# Replacements in a minibinder against the phage gp6-like head-tail connector protein

Target, the phage gp6-like head-tail connector protein: MTIDELKAAAKLRARKMSTDELDDDVFRYVDFVLADLKRIGVAEEYLQSPEDPLIIEAVLTYVRANYSIDGNHERLMNSYNMILTKIKGGEYRSTQL

Starting binder: SNLSFEEKLELAQELSEEEFSEEVGKDIVSAYVMPTKDGYQVAVTVEDEDGNMSFESVDVKLSDNPTLEELRDAVIKELYKKLN

Here is the predicted structure of the unmutated complex.
């Protein structure tokens, strides 16, 4: 899927709990997670057109954690951290020289 | 004739994570159902009784224009098989 499609999914995941200004915040969280994955060594091929379920779940879980209003933030952040650990231990690094 | 990515995504948004947990018998922390070329990709994080988190995913093949009930039943079926 495209990054714009991922951002649309993240917006729906956030359940549109407030004004249009939150759309910019949601998109910023998506961009943050993708940049953070790049910093830890995930190859660009997994980030520019995300299809891997672990990569997608990382983005969507982080977005949801920041818009949870019922105290699920800590539980969702724990899930995000587990996903991130699996990504670090997975085969997502560049094979290019 | 085919639903757009956004139309498929909106259909998937109608699904209930609480219903998934109840029908599958697992504590699903988060789930998504994402359109793919051949149907939908379903990914979940699950918490066990000790507080340990795990991640699982399945691909669900469906017709081009499933009903909500068809999508729901297929997702629950594949998650049940994967998690049990």
């Amino acid at each position: 899927m495209t990054i714009d499609e991922l951002k649309a999914a993240a917006k729906l995941r956030a359940r549109k709990m407030s004004t249009d200004e939150l759309d910019d915040d949601v998109f910023r969280y998506v961009d943050f997670v993708l940049a953070d994955l790049k910093r830890i060594g995930v190859a660009e091929e997994y980030l520019q057109s995300p299809e891997d379920p672990l990569i997608i779940e990382a983005v969507l879980t982080y977005v949801r954690a920041n818009y949870s209003i019922d105290g699920n933030h800590e539980r969702l952040m724990n899930s995000y951290n587990m996903i991130l650990t699996k990504i670090k231990g997975g085969e997502y690094r560049s094979t290019q020289l | 004739s085919n639903l757009s990515f956004e139309e498929k995504l909106e259909l998937a948004q109608e699904l209930s994570e609480e219903e998934f947990s109840e029908e599958v018998g697992k504590d699903i922390v988060s789930a998504y159902v994402m359109p793919t070329k051949d149907g939908y990709q379903v990914a979940v994080t699950v918490e066990d009784e000790d507080g340990n988190m795990s991640f699982e995913s399945v691909d669900v093949k469906l017709s081009d224009n499933p009903t909500l009930e068809e999508l729901r039943d297929a997702v629950i079926k594949e998650l049940y098989k994967k998690l049990n």

All structures and binding outcomes described here were computed, and none was measured.

## Variant 1: E17->L

E17->L, applied to the starting binder, yielded a looser predicted binder of the target. E17, in the binder's second helix, had formed a salt bridge with target R64, whereas leucine found no steady partner. Binder Y32 gained packing against target P53, but this apparently did not make up for the lost charge pair. The starting binder remained the template, meaning the best design so far, from which the next variant was made.

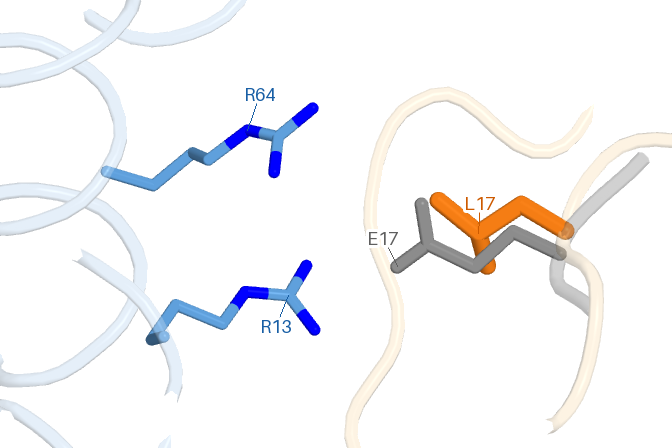
E17->L with target R13 and R64, showing the old side chain in gray, the new one in orange and target residues in blue. Dashes in these pictures mark polar contacts in a single prediction; the description keeps to bonds found in a majority of the models.

## Variant 2: F5->R

Next to the template, the F5->R variant was predicted to bind the target worse. F5, in the binder's first helix, had rested against target M1 and E5. Arginine formed a salt bridge with E5, but the M1 contact disappeared, as did the packing of binder L9 against target A9 and L12 and of binder M34 against A9. The new charge pair probably cost more in nonpolar packing than it returned.

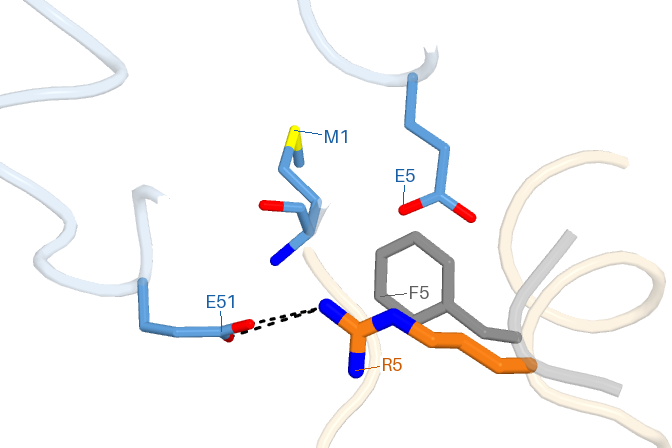
F5->R with target M1, E5 and E51, the old binder laid onto the new pose.

## Variant 3: A31->D

With A31->D, predicted binding came out stronger than for the template. In the binder's first strand, aspartate kept the backbone hydrogen bond that alanine had made to target R13. Elsewhere, binder T45 traded its packing against target E57, M82 and I83 for a hydrogen bond to E57. These contacts did not clearly explain the gain. The variant became the template, carrying D31 forward.

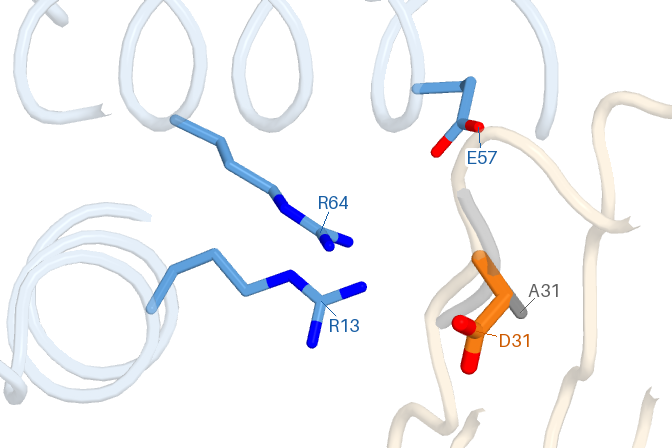
A31->D with target R13, E57 and R64.

## Variant 4: F5->D

F5->D, applied to the new template, yielded a far looser binder in the prediction. The variant could not be placed on the target with confidence, so its contacts were unknown. A short, charged aspartate would be a poor substitute for the ring that lay against target M1 and E5, and it might also repel E5.

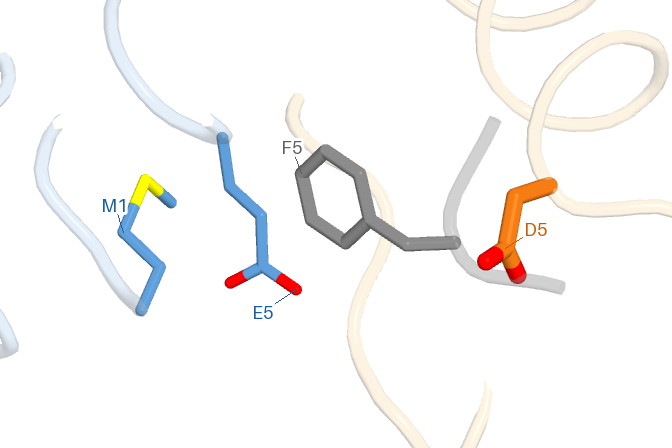
F5->D with target M1 and E5.

## Variant 5: E47->N

Compared with the template, the E47->N variant was expected to bind worse. E47, in the binder's second strand, had made a salt bridge with target R75, which asparagine only grazed. Asparagine is both shorter than glutamate and uncharged, so the loss could have reflected reach, charge or both.

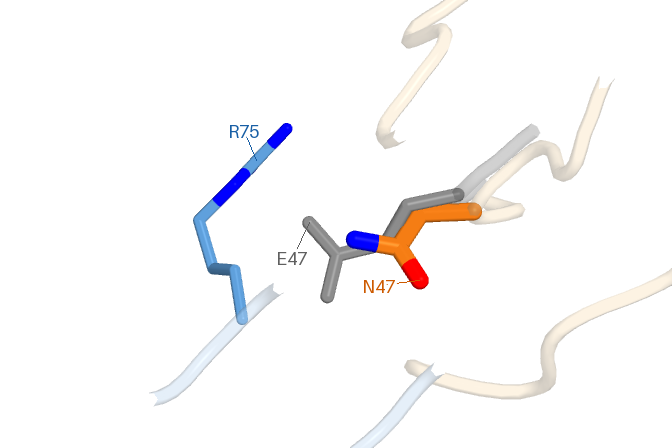
E47->N with target R75.

## Variant 6: E17->Y/E47->Q

With E17->Y/E47->Q, computed binding came out far weaker than for the template, and no reliable pose emerged. The replacements neutralized the binder glutamates that had paired with target R64 and R75, respectively. Removing both charges plausibly compounded the losses seen in variants 1 and 5, although the share of each replacement could not be separated.

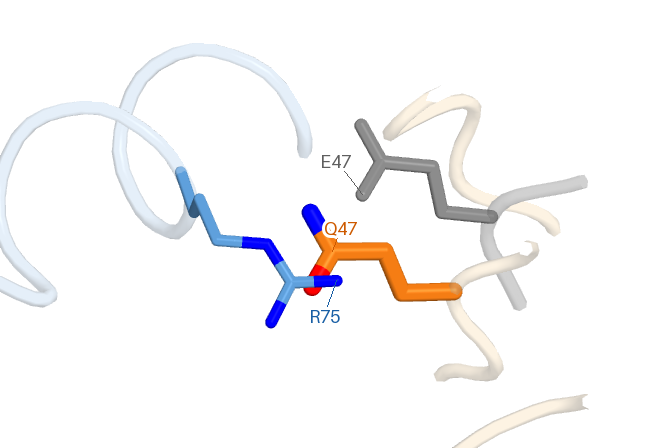
E47->Q with target R75, the variant laid onto the earlier design's pose.

## Variant 7: F5->W

F5->W yielded a binder predicted to be about equivalent to the template. Tryptophan still lay against target E5, though it did not keep phenylalanine's contact with M1. Unlike arginine and aspartate, it preserved a broad aromatic face, which can pack against the carbon portion of a glutamate and may have been what this position needed. The template kept F5.

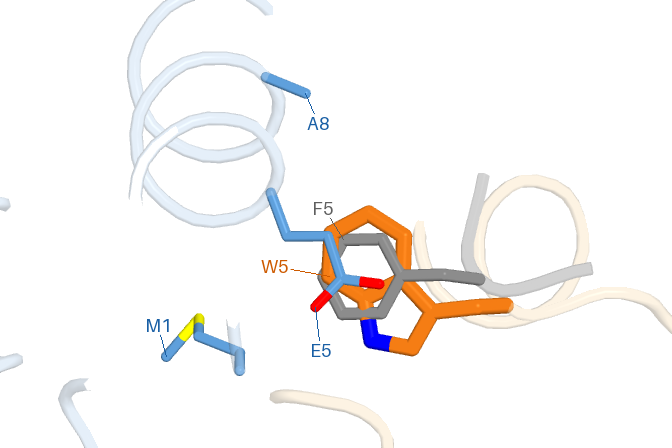
F5->W with target M1, E5 and A8.

## Variant 8: D31->Q/F55->N

Next to the template, the D31->Q/F55->N variant was predicted to bind far worse, and its position on the target was uncertain. F55, in the binder's third strand, had spread across target P53, L54, E57, M82 and K86, a surface that a small, polar asparagine could hardly cover. Binder D31 had bonded to target R13 through the backbone, which glutamine could in principle still do. The lost ring was therefore a plausible cause, but neither replacement was tested alone.

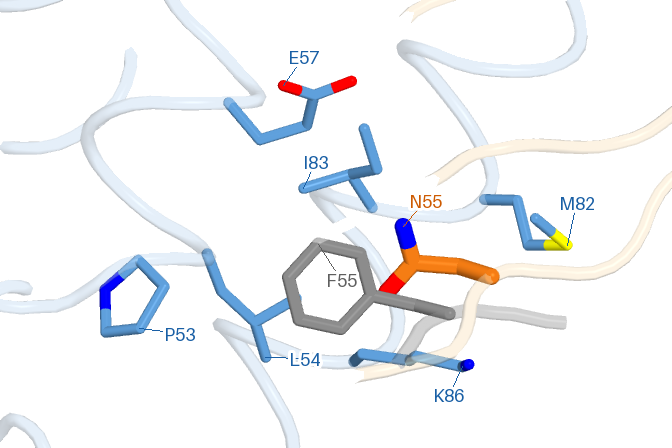
F55->N with target P53, L54, E57, M82, I83 and K86.

## Variant 9: S30->D

With S30->D, modelled binding came out stronger than for the template. Serine, in the binder's first strand, had hydrogen-bonded to target E57. Aspartate instead formed salt bridges with target R13 and R64, hydrogen-bonded to T61 and packed against R64 and L76.

There were costs: the new negative charge sat close to target E57, and binder T45 lost its hydrogen bond to that residue. Attraction to the arginines seemed to outweigh them, a reminder that a charge has to be judged against all its neighbors. This variant became the template, with both D30 and D31.

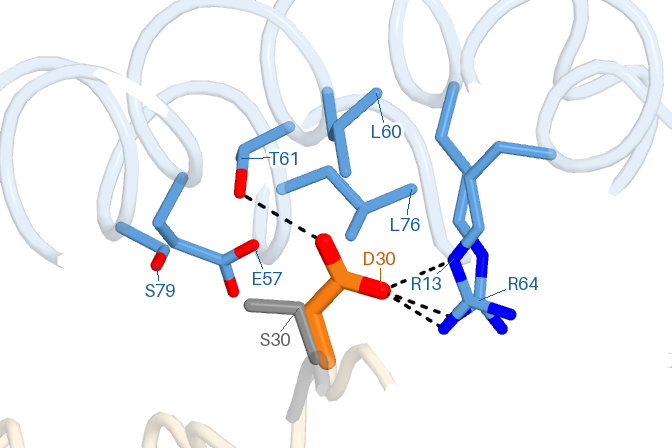
S30->D with target R13, E57, L60, T61, R64, L76 and S79.

## Variant 10: D31->G

D31->G, applied to this template, yielded a binder of about equal predicted strength. In the template's structure, binder D31 now had a salt bridge to target R13 as well as its backbone hydrogen bond. Glycine gave up the bridge but made backbone hydrogen bonds to target R13 and E57, while binder T45 regained packing against target M82. The acidic side chain thus appeared dispensable with D30 present, or the new contacts offset its loss. The template retained D31.

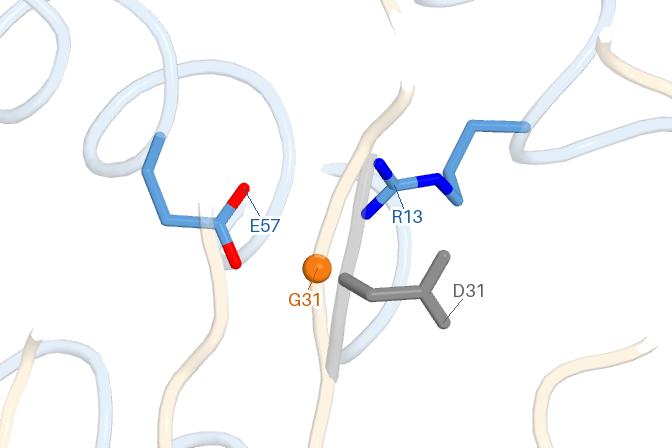
D31->G with target R13 and E57.

## Variant 11: F5->M

Set beside the template, the F5->M variant bound worse in the prediction. Phenylalanine had packed against target E5, which methionine scarcely reached. Binder L9 also lost its contact with target A9, although binder T45 gained packing against target M82 and I83. Hydrophobicity alone seemed insufficient at position 5, where a flat ring may have supported the first helix better than a flexible chain.

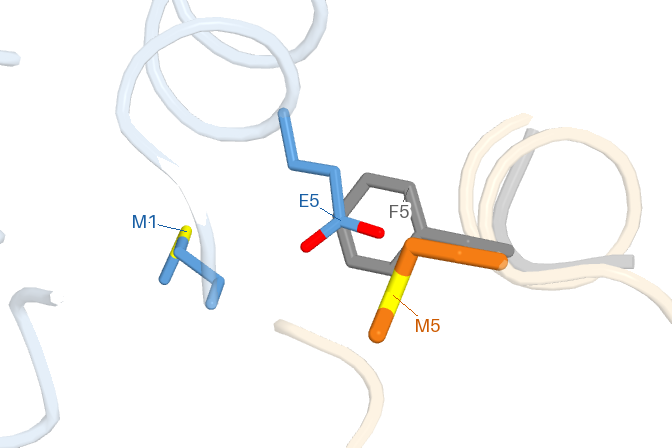
F5->M with target M1 and E5.

## Variant 12: F5->W

With F5->W, now in the presence of D30, predicted binding came out about equal to the template's. Either ring packed against target E5. Binder Q13 gained a backbone hydrogen bond with target K16, while binder M53 lost contact with target R75 and N78. The repeat supported the inference that position 5 favored an aromatic side chain, and F5 again stayed.

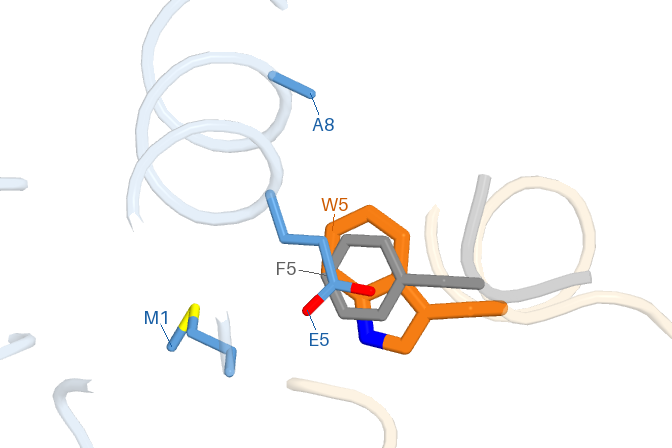
F5->W with target M1, E5 and A8.

## Variant 13: T45->I/M53->Q

T45->I/M53->Q, applied to the template, yielded a tighter predicted binder. In the binder's second strand, isoleucine exchanged threonine's hydrogen bond to target S79 for packing against E57, S79, M82 and I83. In the third strand, methionine had lain against target R75, N78 and S79. Glutamine stayed against S79, hydrogen-bonded to it and also bonded to the target backbone at R75 and S79.

Elsewhere, binder V29 gained a backbone hydrogen bond to target R64 and binder F55 reached target I83, while binder D30 left target L76. The replacements may have complemented each other, one covering nonpolar surface while the other took over bonding to S79, but neither could be credited alone. Both entered the template.

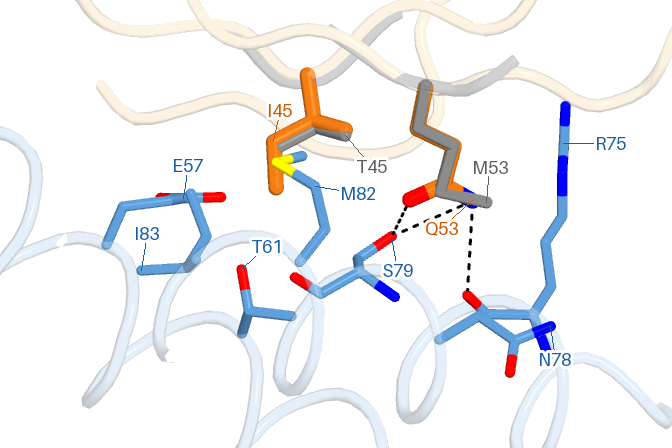
T45->I/M53->Q with target E57, T61, R75, N78, S79, M82 and I83.

## Variant 14: D30->S

Next to the new template, the D30->S variant was computed to bind worse. Restoring serine kept the hydrogen bond to target T61 but removed the salt bridges to R13 and R64, and binder V29 lost its backbone bond to R64. Relief from the like charge of target E57 evidently did not compensate. This reversal strengthened the case for a negative charge at position 30.

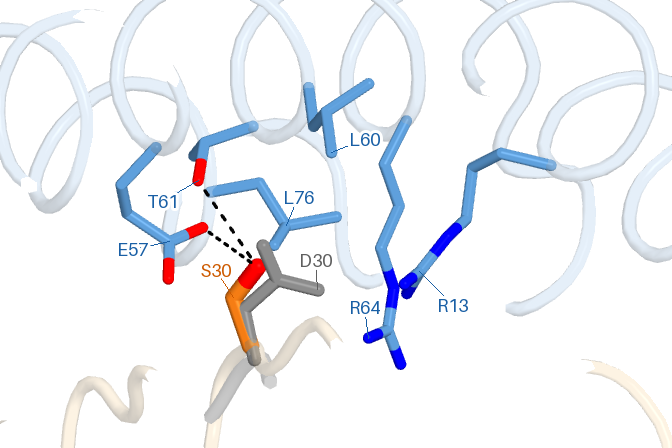
D30->S with target R13, E57, L60, T61, R64 and L76.

## Variant 15: D27->N

With D27->N, expected binding came out about level with the template's. D27, in a binder loop, had formed a salt bridge with target R75, and the similarly sized asparagine held on through a hydrogen bond. A neutral polar contact appeared sufficient here, whereas asparagine at binder position 47 had all but lost touch with the same arginine. The template kept D27.

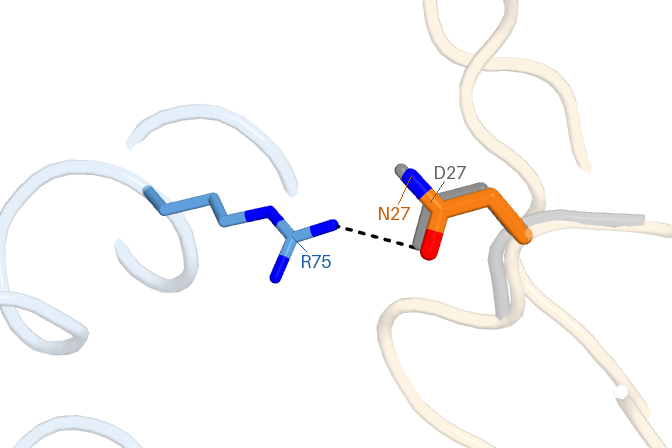
D27->N with target R75.

## Variant 16: E10->H/Q41->V

E10->H/Q41->V yielded a far looser predicted binder than the template, with no trustworthy structure for the complex. E10, in the binder's first helix, had only brushed target L12. Q41, in its second strand, had hydrogen-bonded to the backbone of target E51 and packed against P53. Valine's side chain cannot make that bond, which may have mattered, but an effect of the histidine could not be excluded.

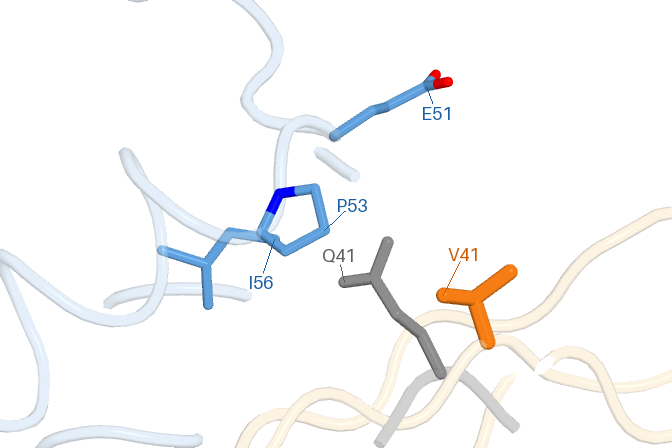
Q41->V with target E51, P53 and I56, the variant laid onto the earlier design's pose.

## Variant 17: L9->K

Relative to the template, the L9->K variant was predicted to bind far worse. Leucine, in the binder's first helix, had sat against target A9 and L12, whereas lysine made only glancing contact with target E5. Binder M34 also lost target A9, and binder F55 lost target I83. The nonpolar patch probably could not accommodate a charged group, which is costly to remove from water.

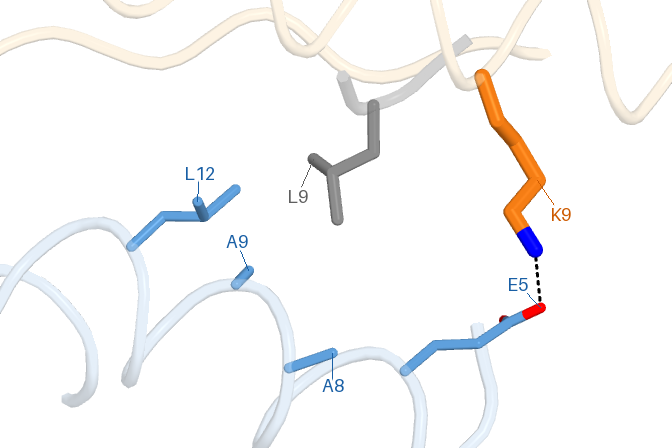
L9->K with target E5, A8, A9 and L12.

## Variant 18: Q41->K/Q53->F

With Q41->K/Q53->F, modelled binding came out weaker than for the template. Lysine still packed against target P53 but lost the bond to the E51 backbone. Phenylalanine lay against target N78, S79 and M82, giving up glutamine's hydrogen bonds to R75 and S79, while binder I45 and F55 both lost M82.

Binder D30, Y32 and I45 gained contacts with target L76, P53 and T61, respectively. The missing glutamine bonds or competition for M82 may have outweighed these gains, but the paired replacements left the cause unresolved. Neither was kept.

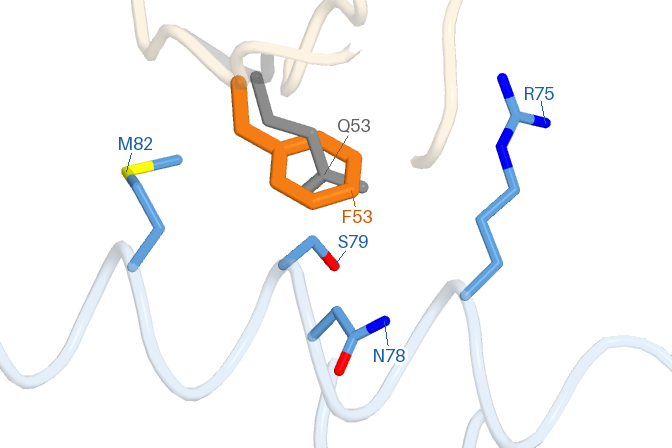
Q53->F with target R75, N78, S79 and M82.

## The final design

The best design overall was variant 13, which carried S30->D/A31->D/T45->I/M53->Q and was predicted to bind far better than the starting binder, with a confidently modelled interface.

Final binder: SNLSFEEKLELAQELSEEEFSEEVGKDIVDDYVMPTKDGYQVAVIVEDEDGNQSFESVDVKLSDNPTLEELRDAVIKELYKKLN

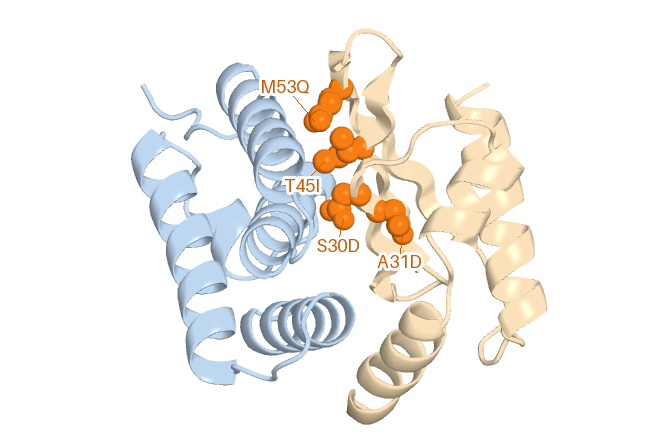
The final complex, with the target in pale blue, the binder in pale orange and side chains that differ from the start as orange spheres.

## What the target wants from a binder

The predictions favored acidic side chains facing the target's arginines: binder D30 with R13 and R64, E17 with R64, and E47 with R75. Charge seemed less essential at binder positions 27 and 31, which tolerated asparagine and glycine, respectively.

They also favored nonpolar packing, with an aromatic ring at binder position 5 against target E5 and leucine at position 9 against target A9 and L12. On the strands, the favored arrangement placed binder I45 and F55 over target M82 and I83, with glutamines at binder positions 41 and 53 bonding to the target backbone. Evidence for these four positions came only from paired replacements.

The predictions argued against a charged side chain or methionine at binder position 5, lysine at 9, and removal of the acids at 17, 30 or 47. More tentatively, they argued against shrinking F55 or giving up the hydrogen bonds of Q41 and Q53.